The target is a MarR family transcriptional regulator.

Target sequence: MKELEDLTIIEKEVLLVFCDANNFSLSSHIPLEAVKRRLRDLSPKLVKKAINLLLTNGFIMKHPTRHRITYQLTKKGLHSGNQIKLGISNL

Starting binder, a nanobody numbered sequentially along its chain: EVQLVESGGGLVQTGGSLRLSCTASGSISSFVVIGWYRQVPGTQYELVAGIYGRTIKLYEDSVKGRFTISRDNAKNTLYLQMNSLKPEDTGMYYCAGIDKSNLKPSWGQGTQVTVSS

Every structure and every effect on binding described here is a computed prediction, not a measurement.

Does the binder bind the target better with Tyr52Trp + Arg54Phe?

Prediction: No, worse, so the starting design stays the reference. Both positions lie in CDR2. Trp52 covers the same target residues as the tyrosine: Lys12, Glu13, Leu16, Ile84 and Ile88. Phe54 keeps the backbone hydrogen bond to target Glu13 and the contact with Leu42, but loses arginine's hydrogen bond to the Asp41 backbone. Binder Leu58 also picks up target Lys85. The larger rings may fit poorly, though this round cannot separate the two edits.

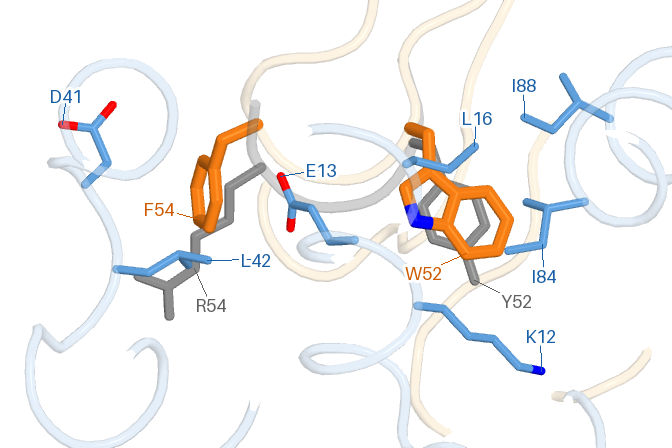
Tyr52Trp + Arg54Phe among target Lys12, Glu13, Leu16, Asp41, Leu42, Ile84 and Ile88, with old side chains gray, new ones orange and target residues blue. The close-ups each come from a single predicted structure, whose polar contacts are dashed; the text counts only contacts that most of the models share.

Does Pro105Val reduce the binder's affinity for the target?

Prediction: Yes, affinity seems to decrease. In CDR3, Pro105 rests against target Leu91, whereas valine only grazes it. Proline also restricts the backbone, so replacing it may loosen the loop.

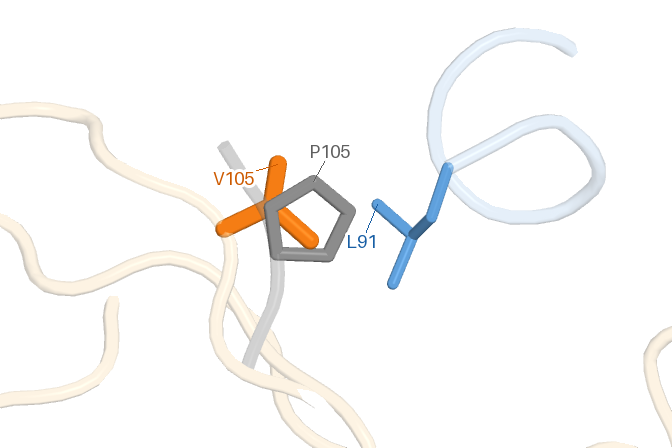
Pro105Val beside target Leu91.

Is there any binding benefit from Arg54Val?

Prediction: Yes, a predicted benefit, and this design becomes the reference. Valine keeps this CDR2 position's backbone hydrogen bond to target Glu13 and its contact with Leu42, while giving up the hydrogen bond to the Asp41 backbone. That bond is evidently dispensable in the model. A compact nonpolar side chain may suit Leu42 better than a long, flexible, charged one.

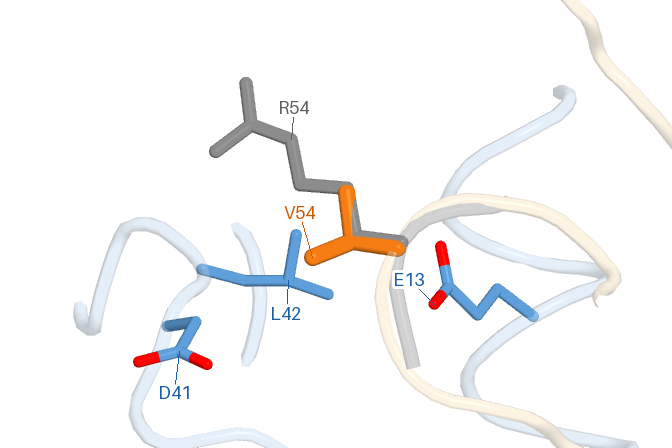
Arg54Val with target Glu13, Asp41 and Leu42.

Does Val33Ile leave the binder binding the target better or worse than the reference?

Prediction: Neither; binding looks about equal, and the reference keeps valine. Val33, in CDR1, lies against target Ile88. Isoleucine holds that contact and extends to Leu91. This nonpolar spot seems to have room for the extra carbon without rewarding it.

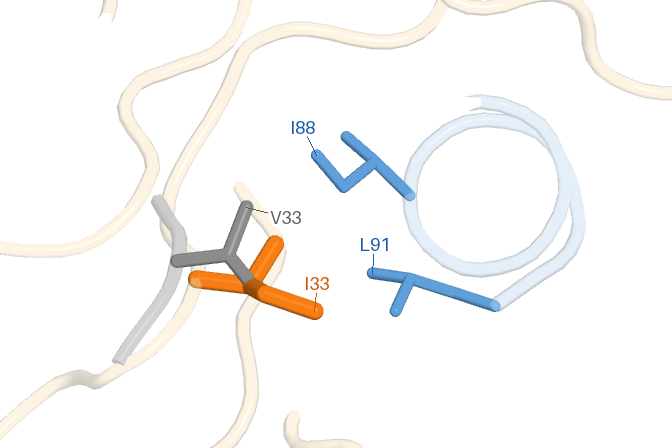
Val33Ile next to target Ile88 and Leu91.

Does Pro105Leu hurt the binder's binding?

Prediction: Yes, it hurts binding. In the current reference, Pro105 only brushes target Leu91. Leucine makes fuller contact, and binder Val33 now reaches Leu91 too. These gains do not explain the decline, which may instead reflect proline's influence on the shape of CDR3.

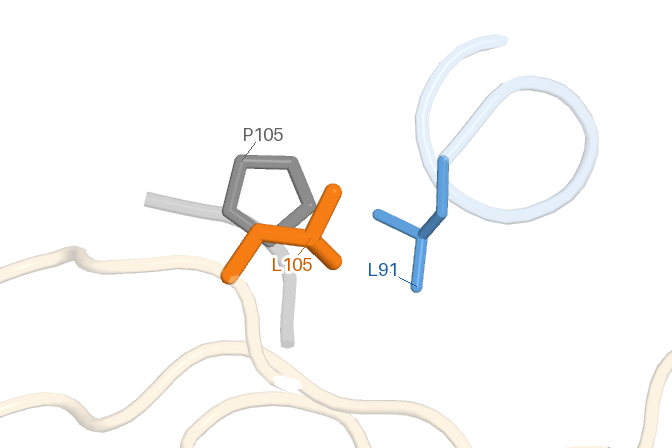
Pro105Leu beside target Leu91.

Does the binder bind the target better with Val54Arg + Leu58Ile?

Prediction: No, worse. The restored Arg54 contacts target Glu13 and Leu42 as valine does, without recovering its bond to Asp41. Further along CDR2, Leu58 lightly touches target Lys85 and Ile88, while isoleucine settles against Lys85 alone. The result agrees with the earlier preference for Val54, but leaves the share of Leu58Ile unknown.

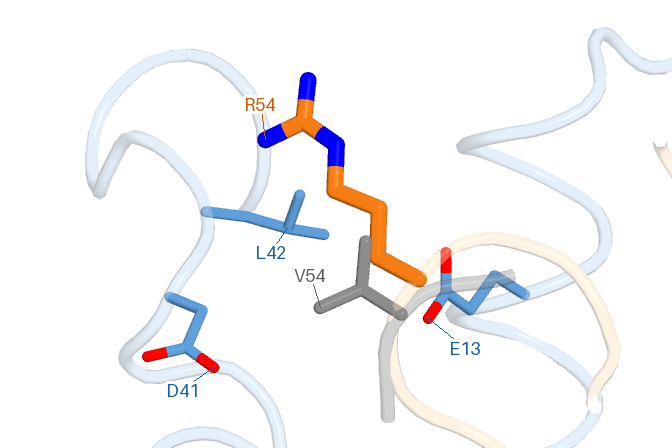
Val54Arg with target Glu13, Asp41 and Leu42.

Does Gly53Asn + Pro105Ile lower the binder's affinity for the target?

Prediction: No, affinity seems steady, and neither edit is kept. Gly53, in CDR2, hardly meets target Glu13, whereas asparagine hydrogen-bonds to it and sits against both it and Ile9. Ile105 makes closer contact with target Leu91 than proline does, and binder Ile56 gains target Asp20. A gain at 53 could be offsetting a cost at 105, but neither edit is tested alone.

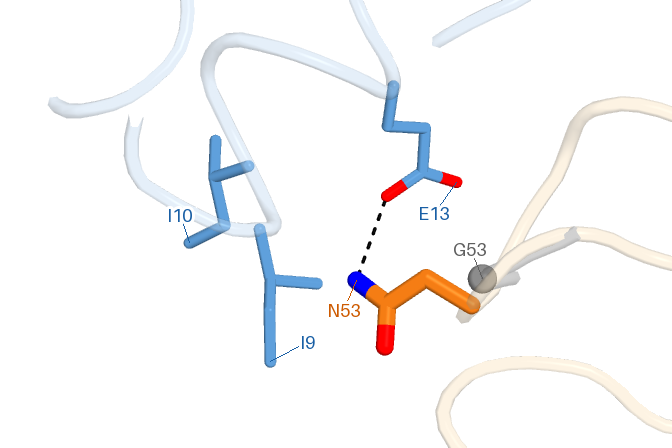
Gly53Asn near target Ile9, Ile10 and Glu13.

Does Thr55Leu bring any binding benefit?

Prediction: None. It's a liability. Thr55, in CDR2, hydrogen-bonds to target Glu13 through both its backbone and its side chain. Leucine keeps only the backbone bond and reaches over to target Leu39, Asp41 and Leu42. Losing the hydroxyl may matter, or the larger side chain may sit awkwardly where this target helix gives way to a loop.

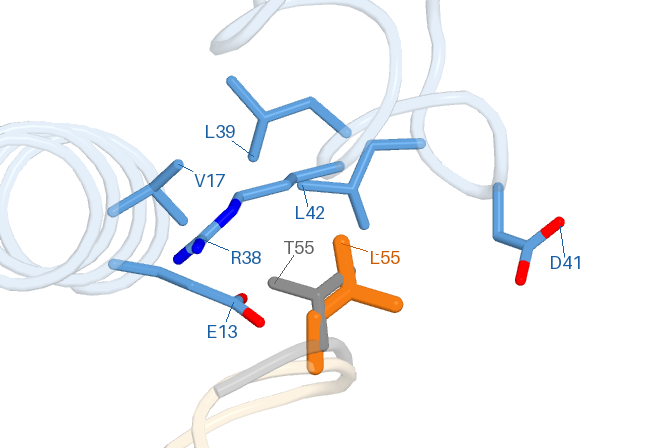
Thr55Leu among target Glu13, Val17, Arg38, Leu39, Asp41 and Leu42.

Is binding better or worse than the reference with Pro105Glu?

Prediction: Worse. Glutamate lies against target Leu91 more fully than proline does, but a leucine offers its charge no partner. Since nonpolar valine and leucine also fall short here, the common cause may be the loss of proline itself.

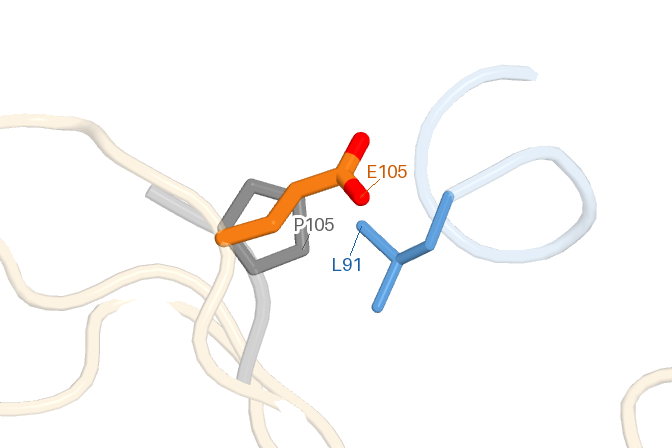
Pro105Glu beside target Leu91.

Does Tyr52Asp + Ile56Lys hurt the binder's binding?

Prediction: Yes, badly. The complex can no longer be modelled with confidence, so the new contacts are unknown. In the reference, Tyr52 spans target Lys12, Glu13, Leu16, Ile84 and Ile88, while its CDR2 neighbor Ile56 covers Leu16 and Val17. Putting charges against this largely hydrophobic surface probably undermines the core of the interface, although either edit could be responsible.

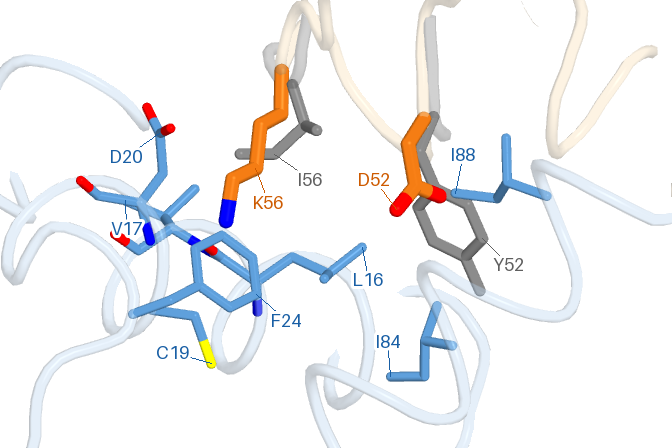
Tyr52Asp + Ile56Lys laid onto the reference pose, with target Leu16, Val17, Asp20, Ile84 and Ile88 among the residues drawn.

Does the binder bind the target better with Thr55Trp?

Prediction: No, much worse. Tryptophan retains the backbone hydrogen bond to target Glu13 but loses threonine's side-chain bond. In exchange, it leans on target Arg38 and hydrogen-bonds to that residue's backbone. Leucine and the still bulkier tryptophan both find new contacts and both fare worse, which suggests that position 55 needs a small side chain.

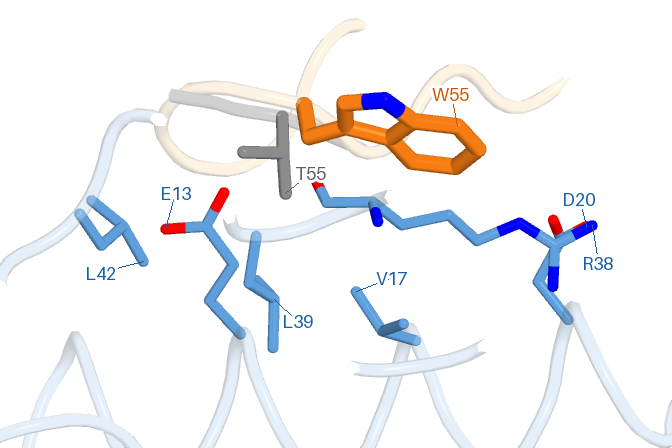
Thr55Trp among target Glu13, Val17, Asp20, Arg38, Leu39 and Leu42.

Does Val33Glu reduce the binder's affinity for the target?

Prediction: Yes, affinity seems to drop sharply, and no reliable bound arrangement emerges. Val33 sits against target Ile88, where glutamate would presumably have to shed water without finding a compensating charge. The tolerance of isoleucine here fits a need for nonpolar contact.

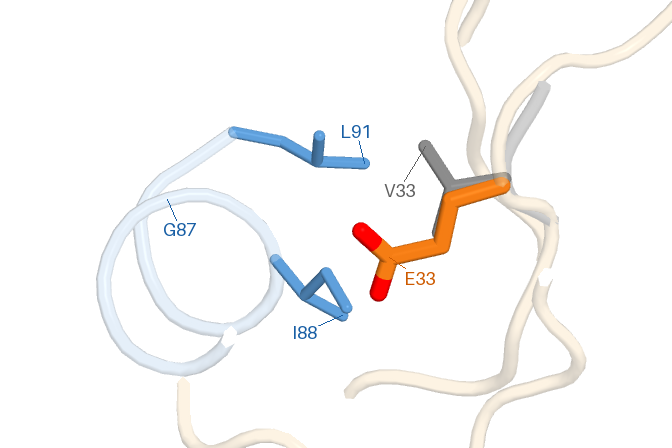
Val33Glu laid onto the reference pose, near target Gly87, Ile88 and Leu91.

Is there any binding benefit from Gly97Asn?

Prediction: None. It's a serious liability. Gly97, near the start of CDR3, just grazes target Leu91, and asparagine makes no consistent contact with the target. So small a change in contacts hardly explains the result. An added side chain may crowd neighboring binder residues or alter the loop's path.

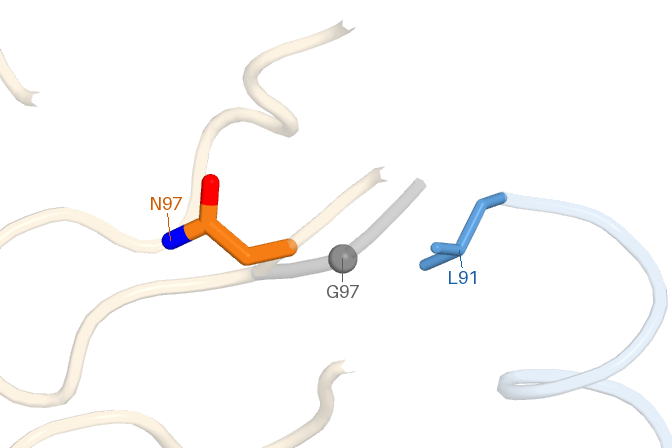
Gly97Asn near target Leu91.

Does Ile56Phe + Asn102Thr leave binding better or worse than the reference?

Prediction: Much better, and both edits pass into the new reference. Phe56 keeps isoleucine's contacts with target Leu16 and Val17, extends to Asp20 and adds a backbone hydrogen bond to Glu13. Position 102, in CDR3, has no lasting target contact before or after. The broad ring lying along the target helix is the likelier source of the gain, but the edits are not tested separately. Binder Thr55 loses its side-chain bond to Glu13, so that bond appears not to be essential.

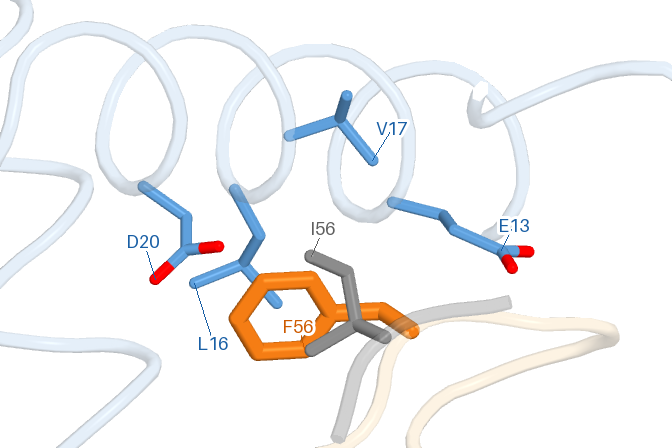
Ile56Phe with target Glu13, Leu16, Val17 and Asp20.

Does Ala96Phe hurt the binder's binding?

Prediction: Yes, severely. At the base of CDR3, Ala96 scarcely reaches target Leu91, while phenylalanine presses against it. The added contact does not account for the loss. As with neighboring Gly97, a larger side chain may disturb the nanobody's own packing.

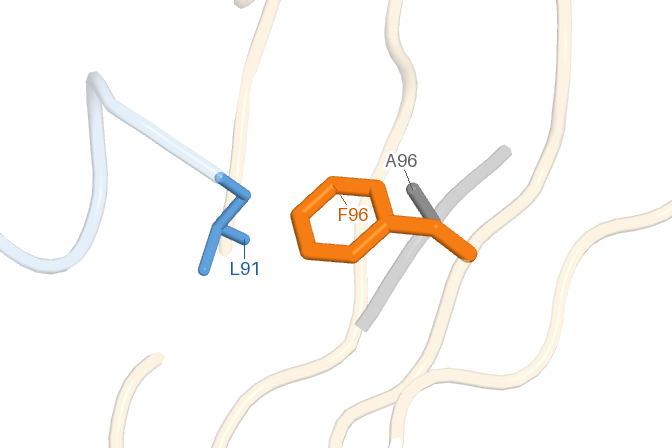
Ala96Phe near target Leu91.

Does the binder bind the target better with Val33Leu + Leu58Ile?

Prediction: No, worse, so the reference stands. Leu33 contacts target Ile88 just as valine does. Leu58 now rests against both target Lys85 and Ile88, and isoleucine keeps only Lys85. Both rounds containing Leu58Ile give up Ile88 at this position and fare worse, which is suggestive, but each includes another edit.

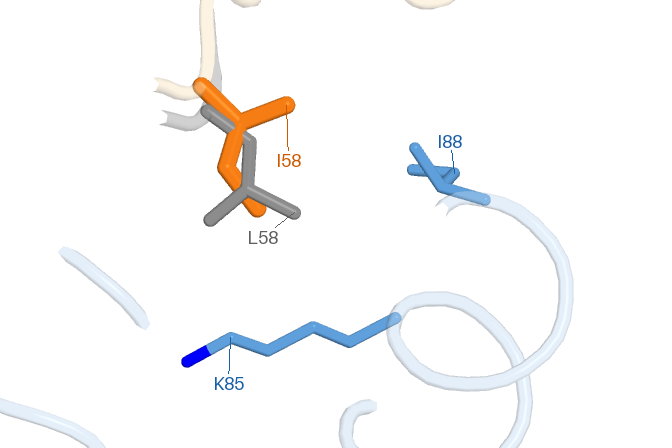
Leu58Ile beside target Lys85 and Ile88.

The best design overall carries Arg54Val + Ile56Phe + Asn102Thr. It is predicted to bind far better than the starting design, with a confidently modelled interface.

Final sequence: EVQLVESGGGLVQTGGSLRLSCTASGSISSFVVIGWYRQVPGTQYELVAGIYGVTFKLYEDSVKGRFTISRDNAKNTLYLQMNSLKPEDTGMYYCAGIDKSTLKPSWGQGTQVTVSS

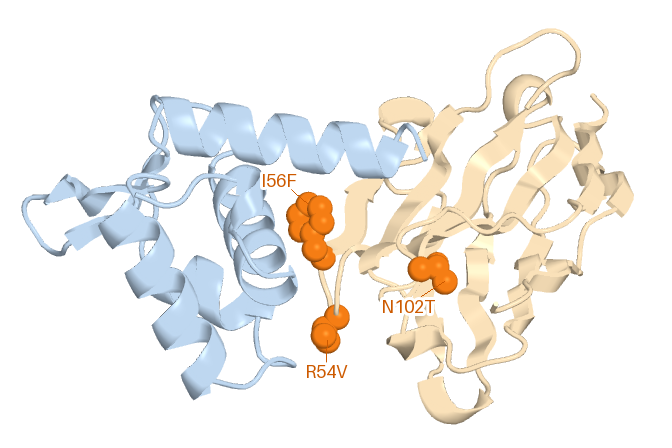
The final complex, with the target pale blue, the binder pale orange and the side chains that differ from the start as orange spheres.

What does this target want from a binder?

The predictions favor nonpolar and aromatic coverage of its helices, led by CDR2. Binder Tyr52 bridges the target's Lys12, Glu13 and Leu16 to its Ile84 and Ile88, and Phe56 lies over Leu16, Val17 and Asp20. Compact Val54 and Thr55 meet target Leu42, while the backbone of binder residues 54 to 56 hydrogen-bonds to target Glu13.

Around target Ile88, the favored design has valine at binder position 33, where isoleucine also serves, along with Leu58 and framework Leu47. Framework Tyr37 hydrogen-bonds to the Ile88 backbone and joins binder Ile98 and Trp107 against target Leu91. Binder Val32 and Lys100 contact target Ile9.

The predictions argue against charge at binder position 33 or at 52 and 56 together, against arginine at 54, and against larger side chains at 55, 96 and 97. Proline remains the safest choice at 105. Extra contact alone is a poor guide, especially at target Leu91, where reaching further never improves the predicted binding.